Shaping a nanobody against RlpA

A protein surface built largely from strands poses a mixed chemical problem. Its exposed backbone needs well-aimed hydrogen bonds, its nonpolar side chains need cover, and its charges need compatible neighbours. Our site is such a surface on RlpA, an endolytic peptidoglycan transglycosylase from Pseudomonadota, and the binder is a nanobody. All structures here are models, so every effect on binding is a prediction rather than a measurement.

Target: MIVRAITVACVAFWLASAKGDAAGSCQRGVASFYGRWHHGKRTASGAPFDMNASTAASIRLPLGTMVLVTNLANGRSEVVRINDRGPYVRGRIIDLSQGTARRLGFEQAGLATVTVCVIRKAAAER

Starting nanobody: QVQLVESGGGLVQAGGSLRLSCAASGSISNILMTGWYRQAPGKQRELVAAIINDGRIYYADSVKGRFTLSRDNAKNTVYLQMNSLKPEDTAVYYCNVIRGGQYWGQGTQVTVSS

The predicted pose of the binder on its target:
């Protein structure tokens, strides 16, 4: 009986070395914001929250990650730094500073469908 | 779909200059960001400079004052003028475009010798 073990289906073990998810990843989802009542309180990064700065909270992204956030309704974009944790609400992928939400044009609406694209990994794994 | 072609890389002595070009073609309406990344051997790809759709330009701290990003909308081309080059600027430089997703060029080698 002839046994041919010629074809190896698992040709592409793109193992560990392809950790390039930082610069290549984009996620679509719902954004909200937080502002005045949190202003000056400590973020997960340890820095005080500044509602006017270009910053955001994320569950998944490391603190210090830089992302491009785009409001899909109007095409406006903002570069923000992840400096906090949350939101802990199903279906919501990011909470922006109130100033960022204003500049993206959804402060009055309260929510927006956005894309979040990693443009720079955190400098230190914190 | 977006195609990106980089050019202008090469070998240069420290203190010298190079100008990189990134020409975009294909489905290039609604580009949100165009930028340059670089990757040195054994290091992670890092953002060098980017221009977002409202014209704001972002530079990495390591290149501020030495590198200048500019855009020619008529040619759908972004330029990176690199002055005062240092050996630590040696890397493969990649053009990047964000339009719904991210698109990458093939890369152009920049080598700065002492």
């Amino acid at each position: 009986m002839i046994v041919r073990a010629i074809t190896v289906a698992c040709v592409a073990f793109w193992l560990a070395s392809a950790k390039g998810d930082a610069a290549g990843s984009c996620q679509r989802g719902v954004a909200s914001f937080y502002g005045r009542w949190h202003h000056g309180k400590r973020t997960a990064s340890g820095a005080p929250f500044d509602m006017n700065a270009s910053t955001a909270a994320s569950i998944r992204l490391p603190l210090g990650t830089m992302v491009l956030v785009t409001n899909l309704a109007n095409g406006r974009s903002e570069v923000v730094r992840i400096n906090d944790r949350g939101p802990y609400v199903r279906g919501r992928i990011i909470d922006l500073s109130q100033g960022t939400a204003r500049r993206l044009g959804f402060e009055q609406a309260g929510l927006a469908t956005v894309t979040v694209c990693v443009i720079r990994k955190a400098a230190a794994e914190r | 779909q977006v195609q990106l072609v980089e050019s202008g890389g090469g070998l240069v002595q420290a203190g010298g200059s190079l100008r990189l070009s990134c020409a975009a073609s294909g489905s290039i309406s609604n580009i949100l960001m165009t930028g340059w990344y670089r990757q040195a051997p054994g290091k992670q790809r890092e953002l060098v400079a980017a221009i977002i759709n409202d014209g704001r330009i972002y530079y990495a701290d390591s290149v501020k004052g030495r590198f200048t990003l500019s855009r020619d909308n008529a040619k759908n081309t972004v330029y990176l003028q690199m002055n005062s080059l240092k050996p630590e600027d040696t890397a493969v430089y990649y053009c990047n475009v964000i339009r719904g997703g991210q698109y990458w060029g093939q890369g152009t080698q920049v080598t700065v010798s002492s």

Numbering runs sequentially along each chain and follows no antibody scheme. At the outset, the nanobody's M33, Y37 and I98 cover the target's nonpolar L68, C117 and I119, while its CDR2 loop hydrogen-bonds along the target's G75 to S77. Every swap is in the nanobody, and each mutant is compared with the reference, the best design so far.

1. Problem: What do L32→R and D54→T do together? L32, in CDR1, rests against the target's T70, while D54, in CDR2, has no steady partner. Solution: The modelled interface improves, and this mutant becomes the reference. R32 keeps the T70 contact and T54 grazes the target's S77. The binder's I52 reaches L68 and its N53 gains a hydrogen bond to S77, though its R56 loses one to that residue's backbone. Removing an acid near the target's E78 may help, but neither swap can be credited alone.

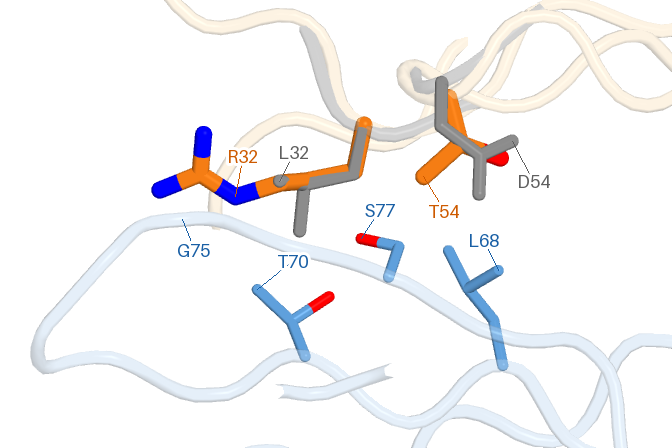
L32→R and D54→T near the target's L68, T70, G75 and S77, with the old binder laid onto the new pose, old side chains gray, new ones orange and target residues blue. The close-ups each come from a single predicted structure, whose polar contacts are dashed; only those that persist from model to model count as bonds in the text.

2. Problem: Can two arginines give way, through R32→Q and R56→Y? R32 touches the target's T70. R56, in CDR2, forms a salt bridge with the target's E78 but lies near the similarly charged R103. Solution: The pair is predicted to be harmless, and the reference stays. Q32 adds a hydrogen bond to T70, Y56 finds no steady partner, and the binder's Y58 meets the target's M66. These gains may offset the lost salt bridge.

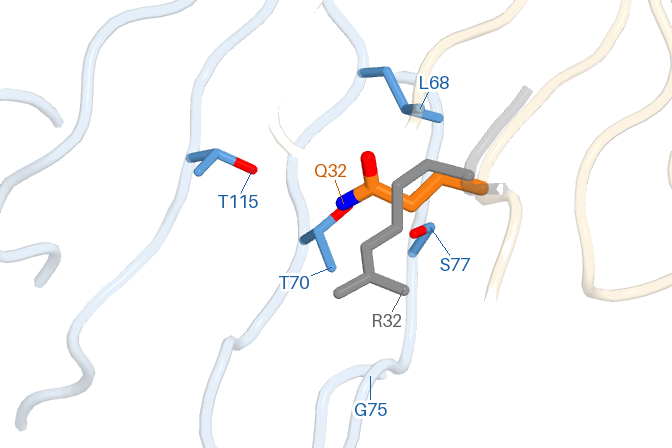
R32→Q with the target's L68, T70, G75, S77 and T115.

3. Problem: How does an acid fare in CDR3, with Y103→D? The tyrosine only brushes the target's A18. Solution: Predicted binding is essentially unchanged. The pose shifts and D103 makes no lasting contact, suggesting that the tyrosine contributes little.

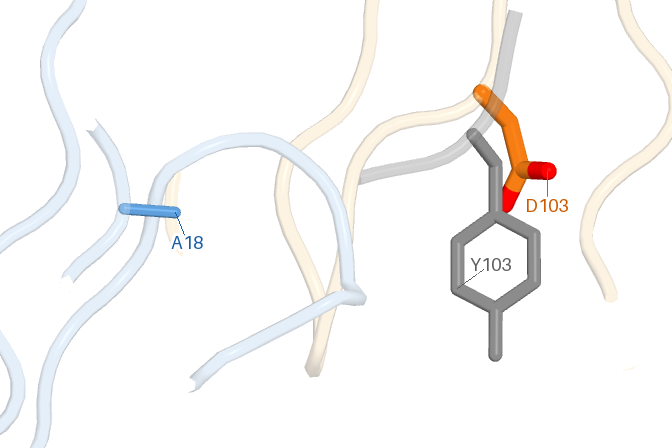
Y103→D beside the target's A18.

4. Problem: What about a ring against the target's T70, where the binder's arginine now lies, through R32→Y? Solution: The modelled interface holds level. Y32 keeps that contact, although the binder loses its N53 hydrogen bond to S77 and its R56 salt bridge. The contacts do not explain why those losses cost so little.

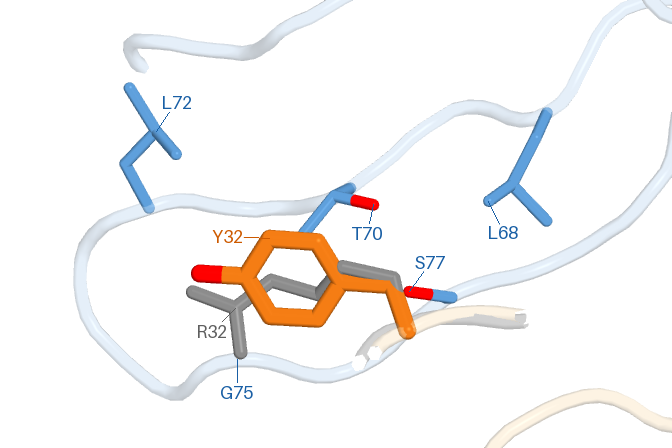
R32→Y among the target's L68, T70, L72, G75 and S77.

5. Problem: What follows from I52→K, in CDR2? The isoleucine sits against the target's L68. Solution: The swap is predicted to impair binding severely. The model settles on no reliable pose, so new contacts cannot be read. A long, charged chain is plausibly a poor fit beside that leucine.

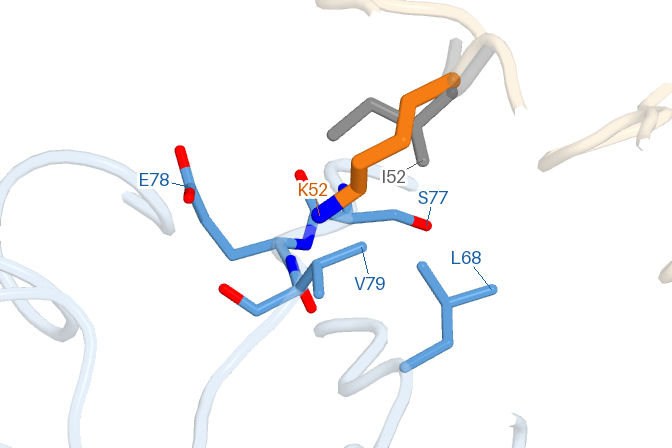
I52→K laid onto the earlier design's pose, near the target's L68, S77, E78 and V79.

6. Problem: What does R56→Y do alone? Again, the arginine pairs with the target's E78, close to R103. Solution: The modelled interface deteriorates sharply, leaving no trustworthy pose. Losing the salt bridge may matter, yet the same swap is tolerated alongside R32→Q. Its effect apparently depends on context, in a way the contacts leave unclear.

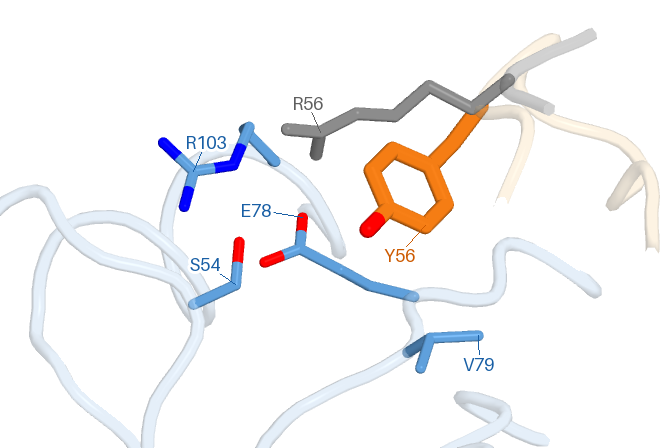
R56→Y near the target's S54, E78, V79 and R103.

7. Problem: How does CDR3 respond to I98→V with Y103→K? I98 covers the target's L68 and C117, and Y103 skims A18. Solution: Together they are predicted to be harmful. The pose moves, V98 keeps only L68, and K103 has no steady partner. Reduced nonpolar cover is a likely cause, though the lysine may share the blame.

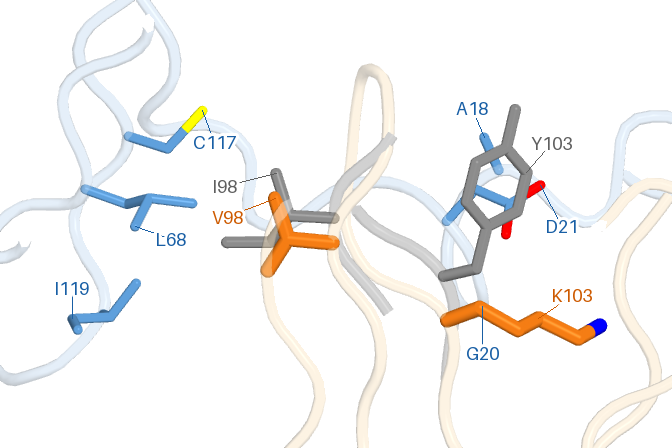
I98→V and Y103→K with the target's A18, G20, D21, L68, C117 and I119.

8. Problem: Does branching matter in I52→L, where the isoleucine contacts the target's L68? Solution: This swap is predicted to impair binding. L52 touches both L68 and V79, but the neighbouring binder residue N53 loses a hydrogen bond to S77. The leucine's shape may hold CDR2 slightly away from the target strand.

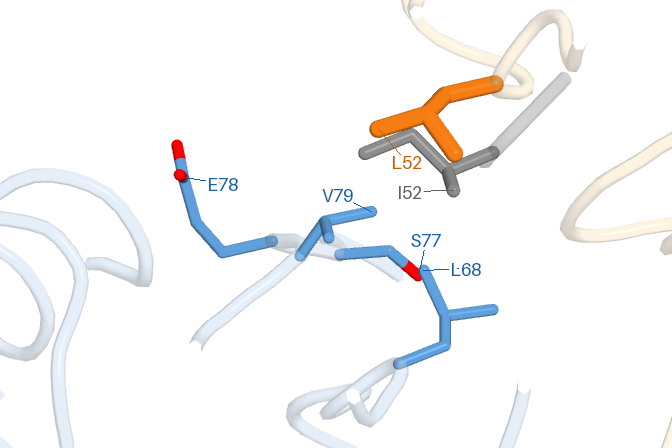
I52→L beside the target's L68, S77, E78 and V79.

9. Problem: What happens with two amides in CDR2, R56→N and Y58→Q? R56 bridges to the target's E78, while Y58 has no steady contact in this reference. Solution: The modelled interface deteriorates. Q58 meets the target's V79, but N56 is unpartnered and the binder's N53 drops a hydrogen bond to S77. One new contact seems too little compensation, though the swaps cannot be separated.

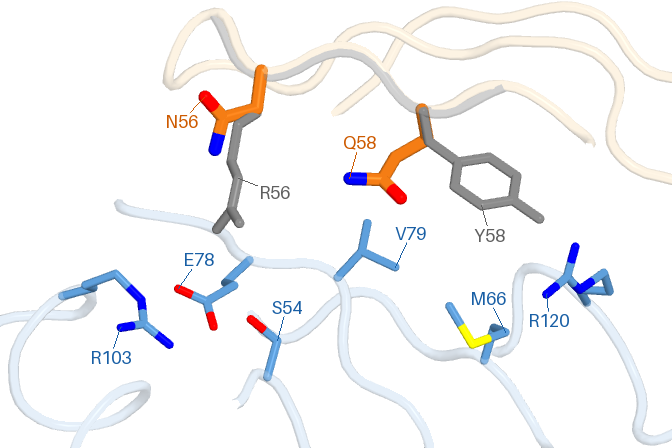
R56→N and Y58→Q near the target's S54, M66, E78, V79, R103 and R120.

10. Problem: Can histidine stand in for the arginine paired with the target's E78, through R56→H? Solution: The prediction is that this swap is harmful. H56 makes no steady contact, the pose shifts, and the binder's N53 again loses a bond to S77. Shorter and mostly neutral, histidine seems to give up the salt bridge without offering anything in return.

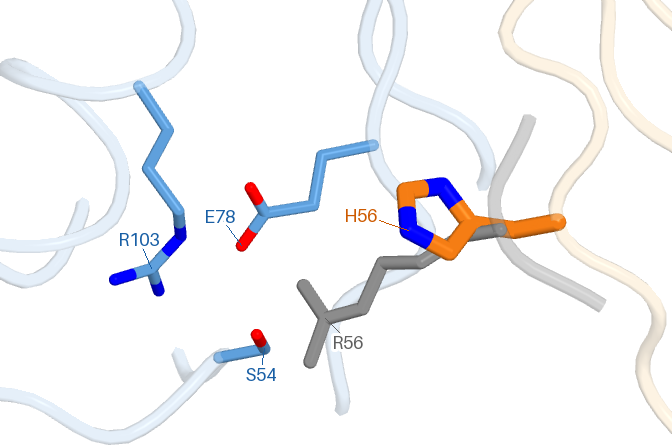
R56→H with the target's S54, E78 and R103.

11. Problem: What comes of Q102→I in CDR3? The glutamine hydrogen-bonds to the target backbone at G24 and V118. Solution: Modelled binding stays about the same. I102 lies against the target's G24 and C26, so nonpolar contact apparently makes up for the hydrogen bonds.

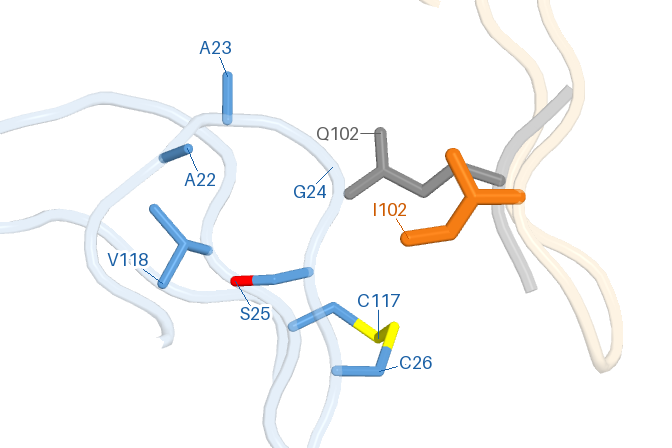
Q102→I near the target's G24, C26, C117 and V118.

12. Problem: How does R32→H fare, replacing the arginine that leans on the target's T70? Solution: It is predicted to be harmless, with no gain. H32 retains T70, while the binder's N53 loses a bond to S77. This position appears to accept quite different side chains, each able to reach the threonine.

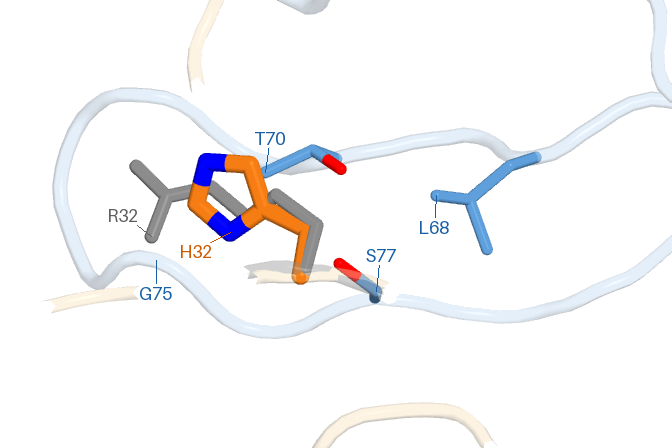
R32→H among the target's L68, T70, G75 and S77.

13. Problem: What do N53→Q and R56→Q do to CDR2? N53 hydrogen-bonds to the target backbone at G75 and S77 and to the S77 side chain, and R56 pairs with E78. Solution: The modelled interface deteriorates greatly. In a shifted pose, Q53 merely brushes G75 and S77, and Q56 has no lasting partner. An extra methylene may misplace the amide at 53, but the salt bridge disappears too, so neither loss is isolated.

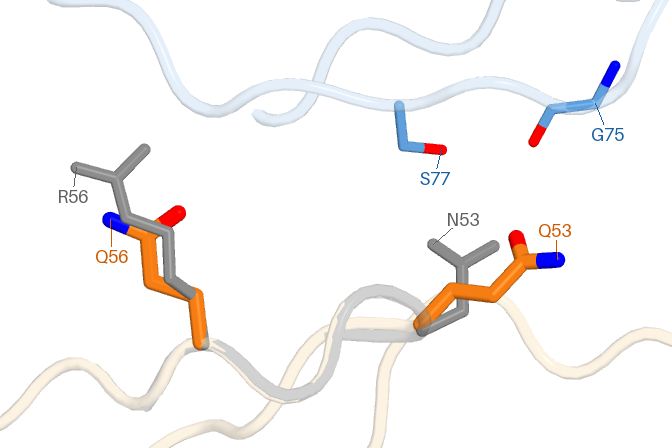
N53→Q and R56→Q near the target's G75 and S77, with the old binder laid onto the new pose.

14. Problem: What does a small polar residue do in I52→S, where the isoleucine rests on the target's L68? Solution: The swap is predicted to improve binding greatly, giving a new reference. In a shifted pose, S52 hydrogen-bonds to the target's S77 backbone and touches E78. The binder's R32 reaches S77, and its framework residues Y37 and Q44 meet D21 and G20. Gone are Y37's packing against I119, N53's bond to the S77 side chain and R56's salt bridge. Serine probably lets CDR2 settle along the strand as the bulkier isoleucine, leucine and lysine cannot.

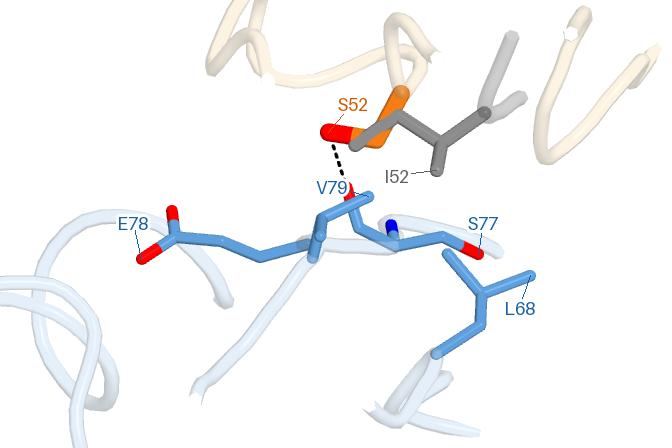
I52→S beside the target's L68, S77, E78 and V79.

15. Problem: Does adding a side chain in CDR3 matter, with G100→S? The glycine has no steady target contact. Solution: The modelled interface is no better or worse, and the reference stands. S100 is also unpartnered, which probably explains the tolerance. Elsewhere, the binder's R32 gains a hydrogen bond to T70, and its Y58 stops packing against R120.

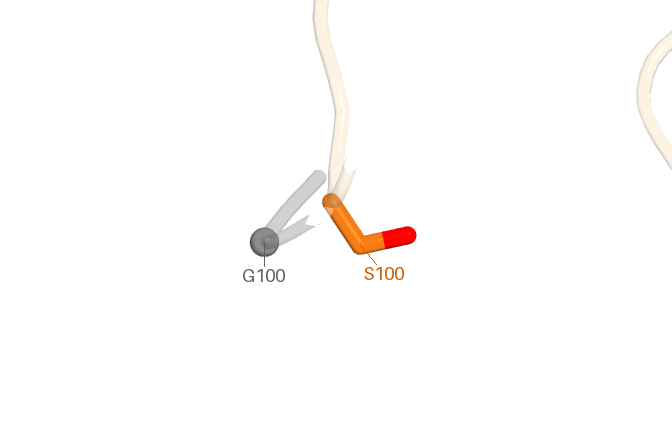
G100→S, with no target residue close enough to be drawn.

16. Problem: What about R56→S in the present pose? The arginine now hydrogen-bonds to the target's S54 and lies against E78 and the positively charged R103. Solution: The swap is predicted to be helpful and is kept. S56 touches E78 and hydrogen-bonds to the target's V79 backbone, while the binder's T54 settles against S77 and its Y58 leaves V79. With the salt bridge already gone, serine likely relieves repulsion at little cost. Earlier replacements here started from a pose that still had that bridge.

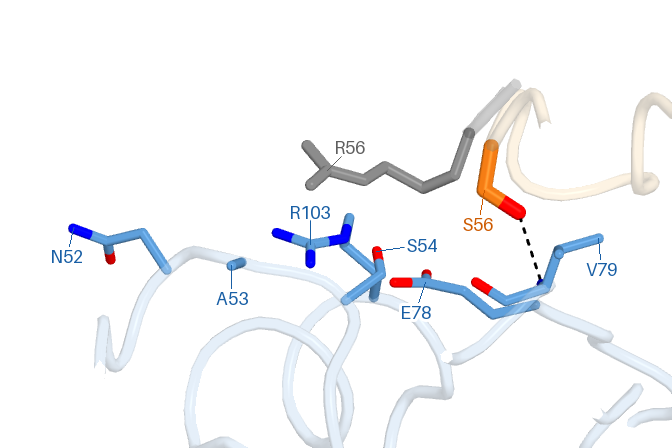
R56→S near the target's S54, E78, V79 and R103.

That mutant is the best overall. It carries L32→R, I52→S, D54→T and R56→S, has a confidently modelled interface, and is predicted to bind far better than the start.

Final nanobody: QVQLVESGGGLVQAGGSLRLSCAASGSISNIRMTGWYRQAPGKQRELVAAISNTGSIYYADSVKGRFTLSRDNAKNTVYLQMNSLKPEDTAVYYCNVIRGGQYWGQGTQVTVSS

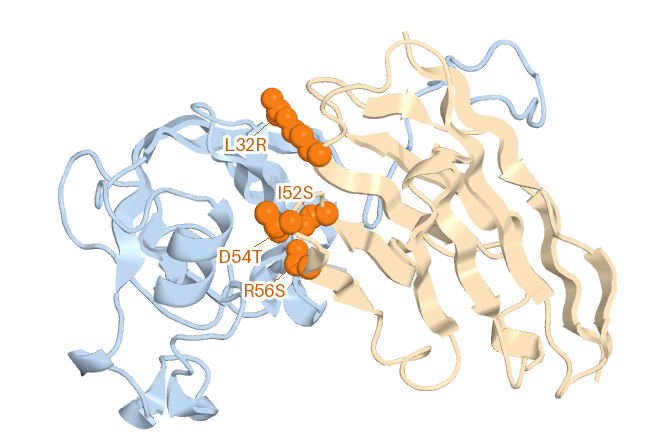
The whole final complex, with the target pale blue, the binder pale orange and side chains that differ from the start as orange spheres.

So what does this target want? The predictions favor short, polar CDR2 side chains, with the binder's S52, N53, T54 and S56 hydrogen-bonding along the target's G75 to V79, largely to its backbone. Beside them, they favor nonpolar cover: the binder's M33, L47 and I98 over the target's L68 and I119, and its Y58 against M66 and R120. The framework adds contacts with the target's G20 and D21. Binder positions 32, 100 and 102 look permissive among the residues tried.

The models argue against bulk or positive charge at binder position 52. They also suggest caution about lengthening N53 or shortening I98, though each is tested only in a pair. At position 56 the preference seems to follow the pose: arginine is usually costly to replace while it pairs with the target's E78, but once that bridge is gone, serine is favored beside the target's R103.